Biochemist: The target is an ArsR family transcriptional regulator from Streptomycetaceae: MSQEVLERLREASVPVFGNRYRAELMLALASADGRGVCLGDLAVARQVQASVYHAPMRALVEAGLARKLPRTVGERRRWYRRSDDDALWQCLADLLSRLAQAPVPMRVG

The starting antibody Fv is: VH: QVQLVQSGAEVKKPGSSVKVSCKASGYTFTDSDIEWVRQAPGQGLEWMGIIYLHDGKTDYNQRFKGRVTITADESTSTAYMELSSLRSEDTAVYYCAREDPETDTPLGLWGQGTLVTVSS VL: DIVMTQTPLSLSVTPGQPASISCRSSQSLLEGQGNTDLHWYLQKPGQSPQLLIYEVSNRASGVPDRFSGSGSGTDFTLKISRVEAEDVGVYYCMQAIQNPVTFGQGTKLEIK

A model of the two together, with the target as the first chain:
Amino acid sequence: MSQEVLERLREASVPVFGNRYRAELMLALASADGRGVCLGDLAVARQVQASVYHAPMRALVEAGLARKLPRTVGERRRWYRRSDDDALWQCLADLLSRLAQAPVPMRVG
Amino acid sequence: QVQLVQSGAEVKKPGSSVKVSCKASGYTFTDSDIEWVRQAPGQGLEWMGIIYLHDGKTDYNQRFKGRVTITADESTSTAYMELSSLRSEDTAVYYCAREDPETDTPLGLWGQGTLVTVSS
Amino acid sequence: DIVMTQTPLSLSVTPGQPASISCRSSQSLLEGQGNTDLHWYLQKPGQSPQLLIYEVSNRASGVPDRFSGSGSGTDFTLKISRVEAEDVGVYYCMQAIQNPVTFGQGTKLEIK
């Protein structure tokens, strides 16, 4: 994902989701397979500090849209996965893909 | 409120064992693993081990190999640390801790500590 | 085991003056591609340790902005821009990238 697409998504994420980083976080959850999402790795890929993701991830877990995965011996990093509602996540993925392609019309008014 | 409350201070003789309890409240007990740290008087912090509550597995600091056992009782939301074959150098404050509720940072929320004194 | 080395081990500071504590690890603390599992704790006299700075540079809830953390790889620094009386205690750095979790030796901060 280009930096231009990321910034467009972040700008849309504020009015649509109430947090600058929630849209890109949900997109990462939607596209993750196997292990899910580690916030540190995502932060590096998105060129932000991992701390920007803590509040929006906590909100997704509280809403039942994501879950923390249990830690295991040998892995101290916390991993997260989307919920198992495939139909819901297909709708969310379609919405997020459209937001990433089309800028939000932001006019003062 | 999220908190960890530990059992009271103990005085033990060399060669005996001690079992310290750590009761969790304000959250679902299995949502956060419990780790144990000790601090000898006037000294630094020493990690003892962890229990992974989803499957009950443990990992211990090799410095305590064979002497430390960490367990948990989900029905009472209580973790335990048992240290056997006590020596005078085991005199310390023993802490349980969990990850910070806001950031999941390890050792972010601590019990009040339990003083264990080993003397003849 | 990852060895964590703090300097200085003791620090006596005039109120209002800055303080700086160094922490060095025996190996890199990068988690994955860039997240660093290096944290700072403060143990005030008679209390349990409390989280101060997490992931190198992020202040825990309620921590004043005069505290800052920086560093990468193996070299990390905690700074207090203007020391206050309530900052007295022992400061520990800690890595949690792997078991066993290890702490620095501690830096005792006193007001002179």

Structural biologist: All structures and binding effects here are predicted by computation rather than measured.

Biochemist: Numbering each chain sequentially, what does heavy Tyr52→Phe + heavy Pro106→Ser + light Gln33→Ala do?

Structural biologist: It is expected to enhance affinity and becomes the parent sequence. Heavy Ser106 hydrogen-bonds to target Arg76, which proline only grazes. Heavy Phe52 still lies against target Arg71, Thr72 and Val73, and light Ala33 keeps the backbone hydrogen bond to target Asp41. Heavy Asp33 gains a salt bridge to target Arg71. Better pairing of the arginines may explain the gain, though no mutation is isolated.

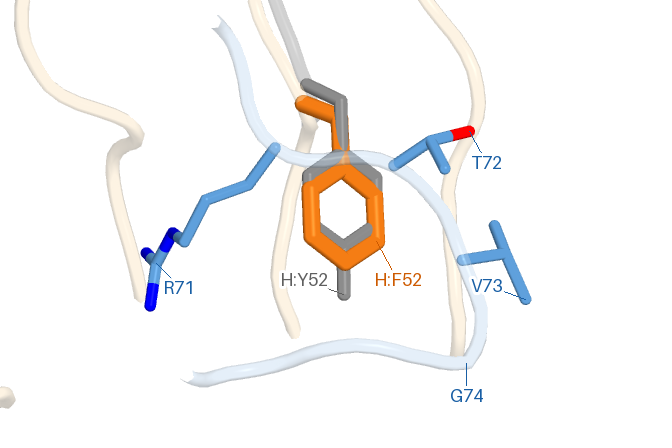
Heavy Tyr52→Phe, with the old side chain gray, the new one orange, and target Arg71, Thr72 and Val73 blue. Dashes in these pictures mark polar contacts in a single prediction; a bond that most other predictions lack is treated as absent in the text.

Biochemist: What about heavy Ser32→Arg + light Asn35→Asp?

Structural biologist: This variant is expected to reduce affinity greatly. Heavy Ser32 brushes target Arg78, whereas arginine brings a positive charge near target Lys68, suggesting repulsion. Light residue 35 rests against target Gly40 either way.

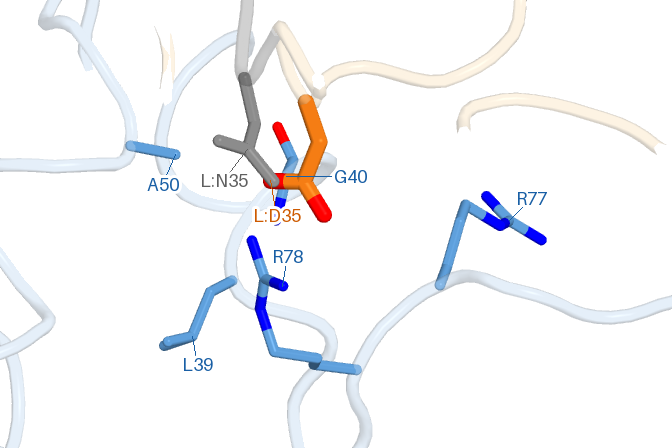
Light Asn35→Asp near target Gly40 and Arg77, with the old binder overlaid on the new pose.

Biochemist: And heavy Asp31→Ser + heavy Asp55→Gln + heavy Glu99→Thr?

Structural biologist: A large reduction in affinity is expected. Heavy Glu99 forms salt bridges with target Arg71 and Arg78, and threonine loses both, the likeliest cause. Heavy Ser31 preserves a backbone hydrogen bond to target Lys68, while heavy Gln55 adds contact with target Thr72.

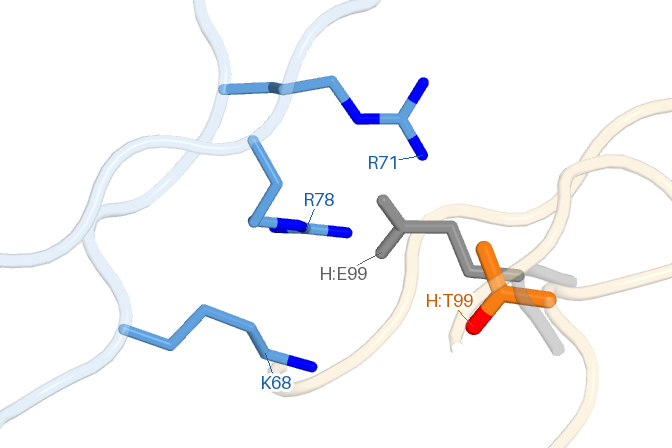
Heavy Glu99→Thr beside target Lys68, Arg71 and Arg78.

Biochemist: How does heavy Glu99→Pro + light Asn99→Asp fare?

Structural biologist: It is expected to reduce affinity sharply, and no reliable binding arrangement emerges. Proline cannot make heavy Glu99's salt bridges, but the fate of light Asn99's hydrogen bond to target Arg76 is unknown.

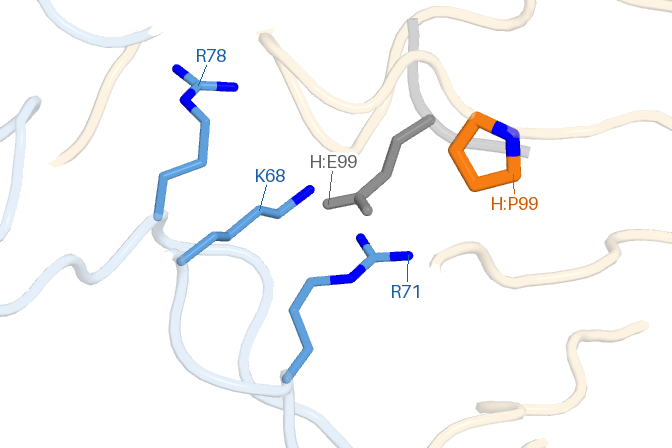
Heavy Glu99→Pro with target Lys68, Arg71 and Arg78.

Biochemist: What happens with heavy Pro101→Ala + heavy Thr103→Val?

Structural biologist: Affinity is expected to stay about the same, so the parent sequence stands. Valine sits against target His54 as threonine does, and alanine gives up only a glancing contact with target Arg58.

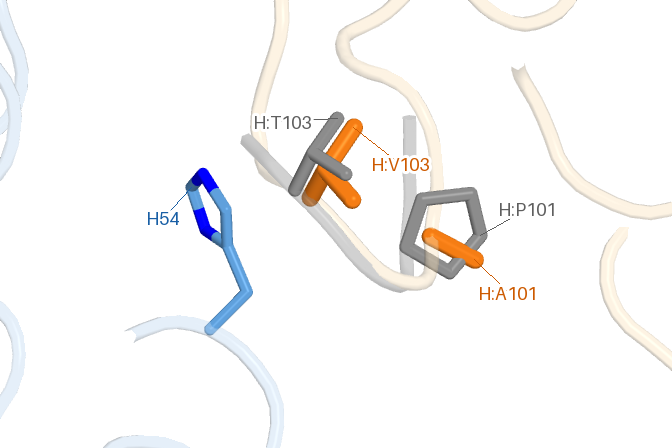
Heavy Pro101→Ala + heavy Thr103→Val with target His54.

Biochemist: And heavy Thr103→Tyr + light Glu31→Ile?

Structural biologist: This pair is expected to enhance affinity and is carried forward. Heavy Tyr103 stays against target His54 and adds a backbone hydrogen bond to it. Light Ile31 keeps contact with target Arg77 without the salt bridge, so that charge appears dispensable. Heavy Glu35 also gains a salt bridge to target Arg71.

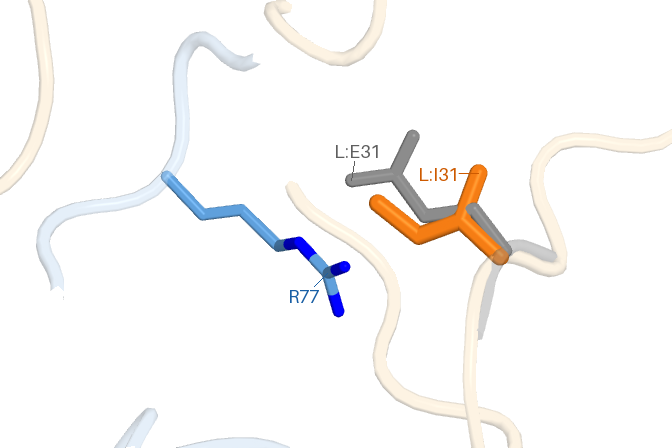
Light Glu31→Ile beside target Arg77.

Biochemist: What does light Gly34→Phe + light Val101→Trp do?

Structural biologist: Expected affinity drops steeply, and the complex cannot be modelled with confidence. In the parent sequence, light Gly34 skims target Val44 and light Val101 rests on target Arg76. Large rings may not fit at one or both sites.

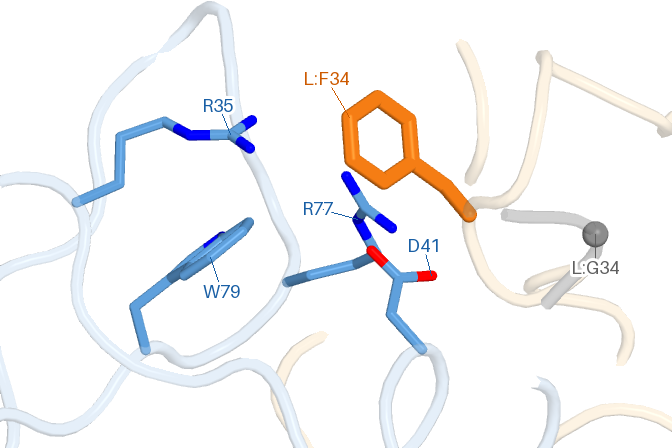
Light Gly34→Phe overlaid on the earlier pose, near target Arg35, Asp41, Arg77 and Trp79.

Biochemist: How about heavy Asp104→Gln + light Asn99→Gln?

Structural biologist: That is expected to reduce affinity substantially. Heavy Asp104's salt bridge to target Lys68 becomes a hydrogen bond, and its contacts with target Arg78 and Tyr80 disappear. Heavy Glu99 also switches a salt bridge from target Arg71 to Lys68. Light Gln99 still hydrogen-bonds to target Arg76, so the heavy mutation seems the likelier cause.

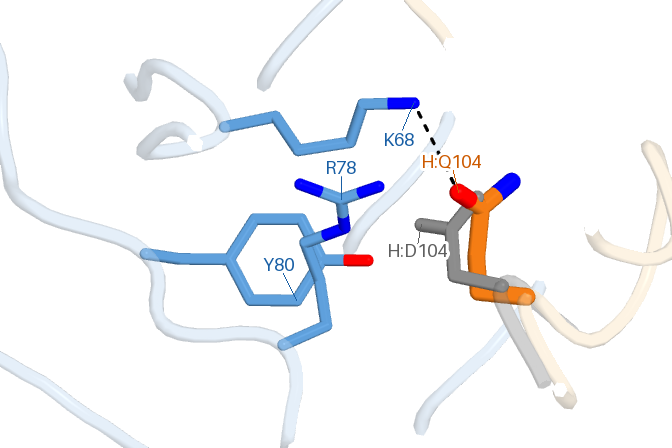
Heavy Asp104→Gln among target Lys68, Arg78 and Tyr80.

Biochemist: And heavy Asp104→Phe + light Gln98→Glu?

Structural biologist: Greatly reduced affinity is expected here too. Phenylalanine touches target Tyr80 but replaces neither aspartate's hydrogen bond to it nor its charge. Light residue 98 remains marginal to target Arg76. Both variants suggest that heavy position 104 suits a short, acidic side chain.

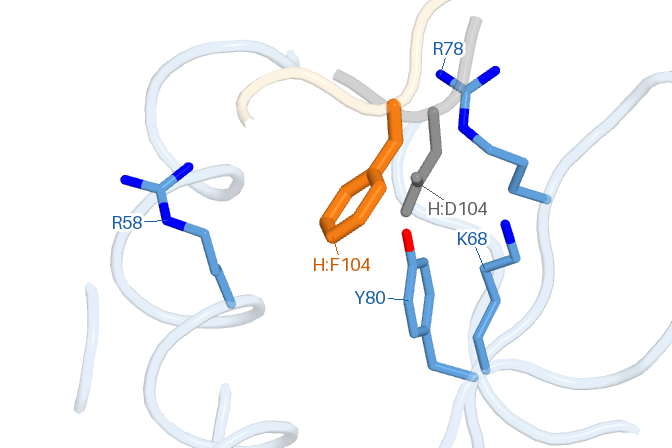
Heavy Asp104→Phe among target Arg58, Lys68, Arg78 and Tyr80.

Biochemist: What follows from heavy Glu35→Tyr + heavy His54→Leu?

Structural biologist: The variant is expected to reduce affinity severely and has no dependable placement on the target. Heavy Glu35 pairs with target Arg71 and Arg76 in the parent sequence, while heavy His54 meets target Pro70. Losing the acid is a plausible cause, but the effects cannot be separated.

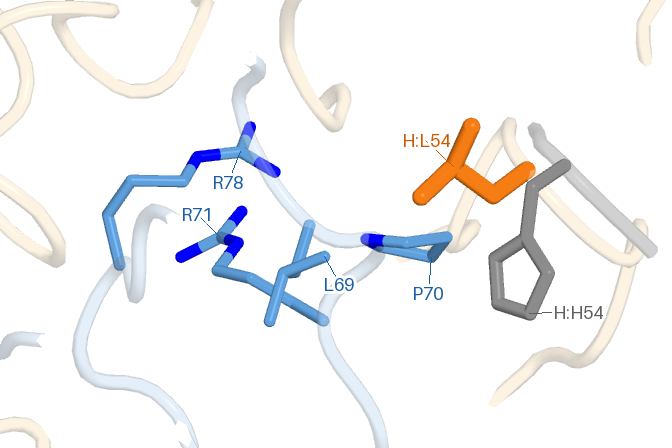
Heavy His54→Leu overlaid on the earlier pose, near target Pro70 and Arg71.

Biochemist: What about heavy Tyr103→Ser + light Thr36→Ser?

Structural biologist: Together they are expected to enhance affinity, giving a new parent sequence. Their own contacts do not explain it: heavy Ser103 largely lets go of target His54, and light residue 36 has no stable contact before or after. The benefit may be indirect, since heavy Glu102 gains a salt bridge to target Arg58, and light Gly32 and Asn35 replace light Ala33 in hydrogen-bonding to target Asp41. Heavy Asp104 loses its bridge to target Lys68, so that pairing seems optional.

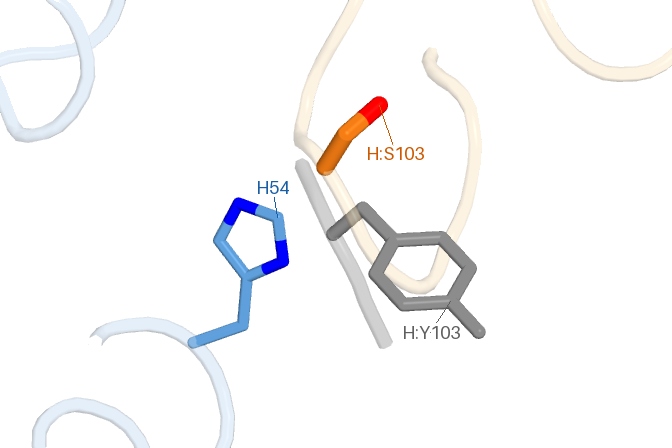
Heavy Tyr103→Ser beside target His54.

Biochemist: And light Asn35→Arg + light Asp37→Glu?

Structural biologist: A large loss of affinity is predicted. Light Arg35 turns the hydrogen bond with target Asp41 into a salt bridge but approaches target Arg77, which may repel it. Light residue 37 still hardly reaches the target. Heavy Glu102 also loses its bridge to target Arg58, and heavy Asp104 its hydrogen bond to target Tyr80.

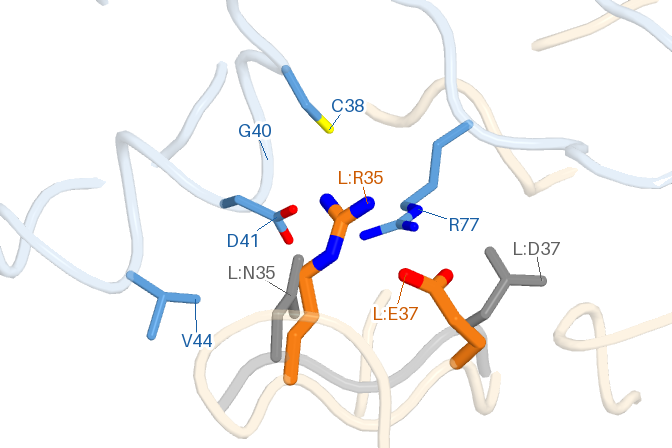
Light Asn35→Arg + light Asp37→Glu near target Gly40, Asp41, Val44 and Arg77.

Biochemist: How does light Gly32→Glu + light Glu55→Tyr compare?

Structural biologist: It is expected to reduce affinity. Light Glu32 forms a salt bridge with target Arg35, but trades glycine's backbone hydrogen bond to target Asp41 for a nearby like charge. Light Tyr55 leans on target Arg77 where glutamate makes a salt bridge. Either exchange could be costly.

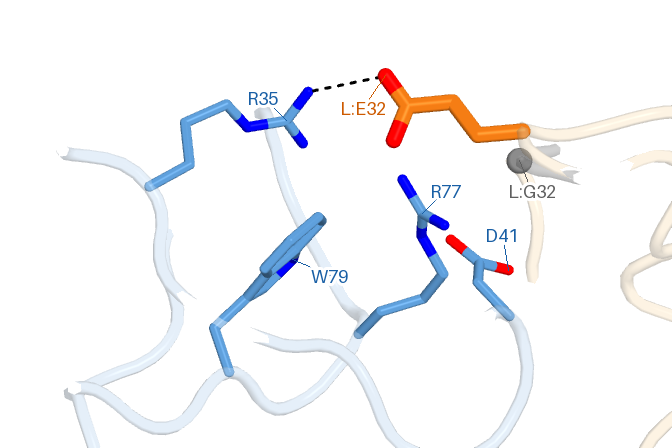
Light Gly32→Glu near target Arg35, Asp41, Arg77 and Trp79.

Biochemist: And heavy Pro101→Gln + light Gly32→Glu + light Gly34→Val?

Structural biologist: Reduced affinity is again expected. Heavy residue 101 still only grazes target Arg58. Light Val34 settles against target Val44, while light Ala33 loses contact with target Asp41 and Val44. Light Glu32 once more sits near target Asp41, supporting repulsion as an explanation.

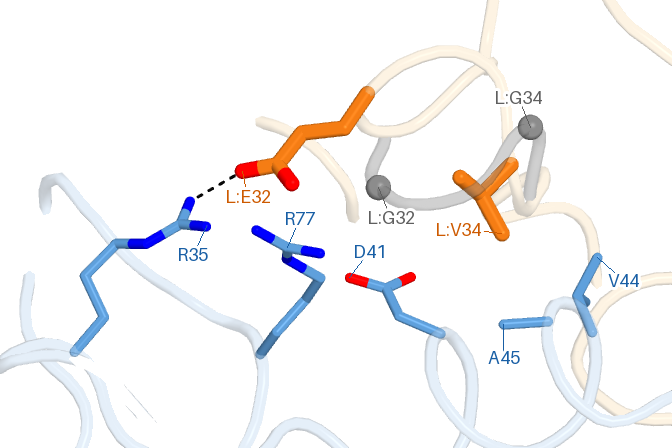
Light Gly32→Glu + light Gly34→Val near target Arg35, Asp41 and Val44.

Biochemist: What does heavy Asp33→Asn + heavy Ser106→Gly do?

Structural biologist: It is expected to reduce affinity greatly, leaving no trustworthy model of the complex. The mutations remove the charge that pairs with target Arg71 and the hydroxyl at a site that hydrogen-bonds to target Arg71 and Arg76, probably leaving those arginines short of partners.

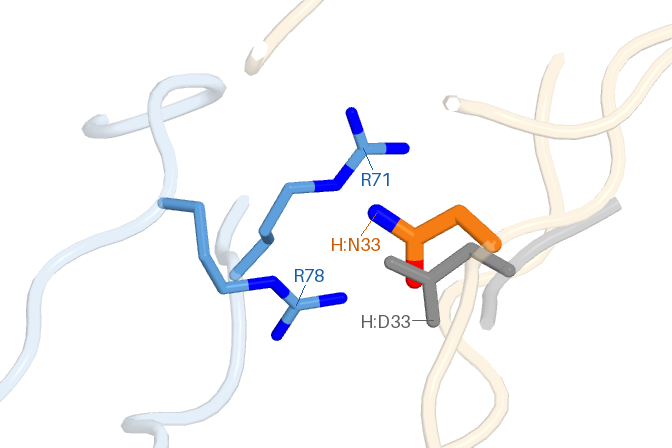
Heavy Asp33→Asn overlaid on the earlier pose, beside target Arg71 and Arg78.

Biochemist: Which design is best overall?

Structural biologist: The one carrying heavy Tyr52→Phe + heavy Thr103→Ser + heavy Pro106→Ser + light Glu31→Ile + light Gln33→Ala + light Thr36→Ser. Its interface is confidently modelled, and it is expected to have greatly enhanced affinity over the start: VH: QVQLVQSGAEVKKPGSSVKVSCKASGYTFTDSDIEWVRQAPGQGLEWMGIIFLHDGKTDYNQRFKGRVTITADESTSTAYMELSSLRSEDTAVYYCAREDPESDTSLGLWGQGTLVTVSS VL: DIVMTQTPLSLSVTPGQPASISCRSSQSLLIGAGNSDLHWYLQKPGQSPQLLIYEVSNRASGVPDRFSGSGSGTDFTLKISRVEAEDVGVYYCMQAIQNPVTFGQGTKLEIK

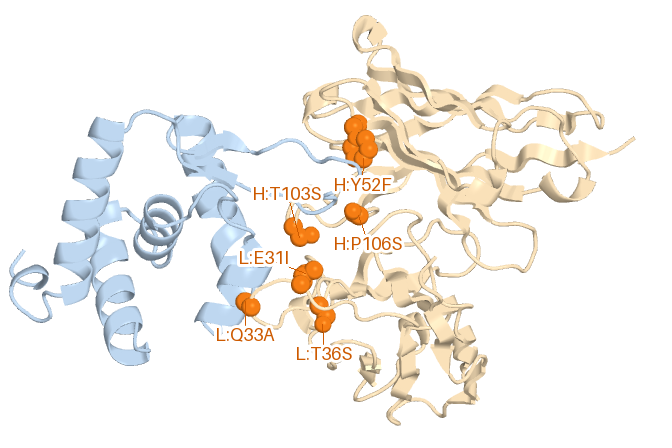
The final complex, with the target pale blue, the binder pale orange and side chains that differ from the start as orange spheres.

Biochemist: So what does this target want from a binder?

Structural biologist: The predictions favor acids and hydrogen-bonding partners around its arginines. Heavy Asp33, Glu35 and Glu99 engage target Arg71, Arg76 and Arg78, supported by heavy Ser106 and light Asn99. Heavy Glu102 pairs with target Arg58, light Glu55 with target Arg77, and heavy Asp104 hydrogen-bonds to target Tyr80. They also favor an aromatic ring at heavy 52 and compact residues at light 32 to 35, near target Asp41 and Val44, while heavy 103 tolerates variety.

Because the mutations come in groups, the warnings are inferences: avoid removing the central heavy-chain acids, adding positive charge near target Lys68 or Arg77, placing an acid beside target Asp41, or putting large rings at light 34 and 101 together.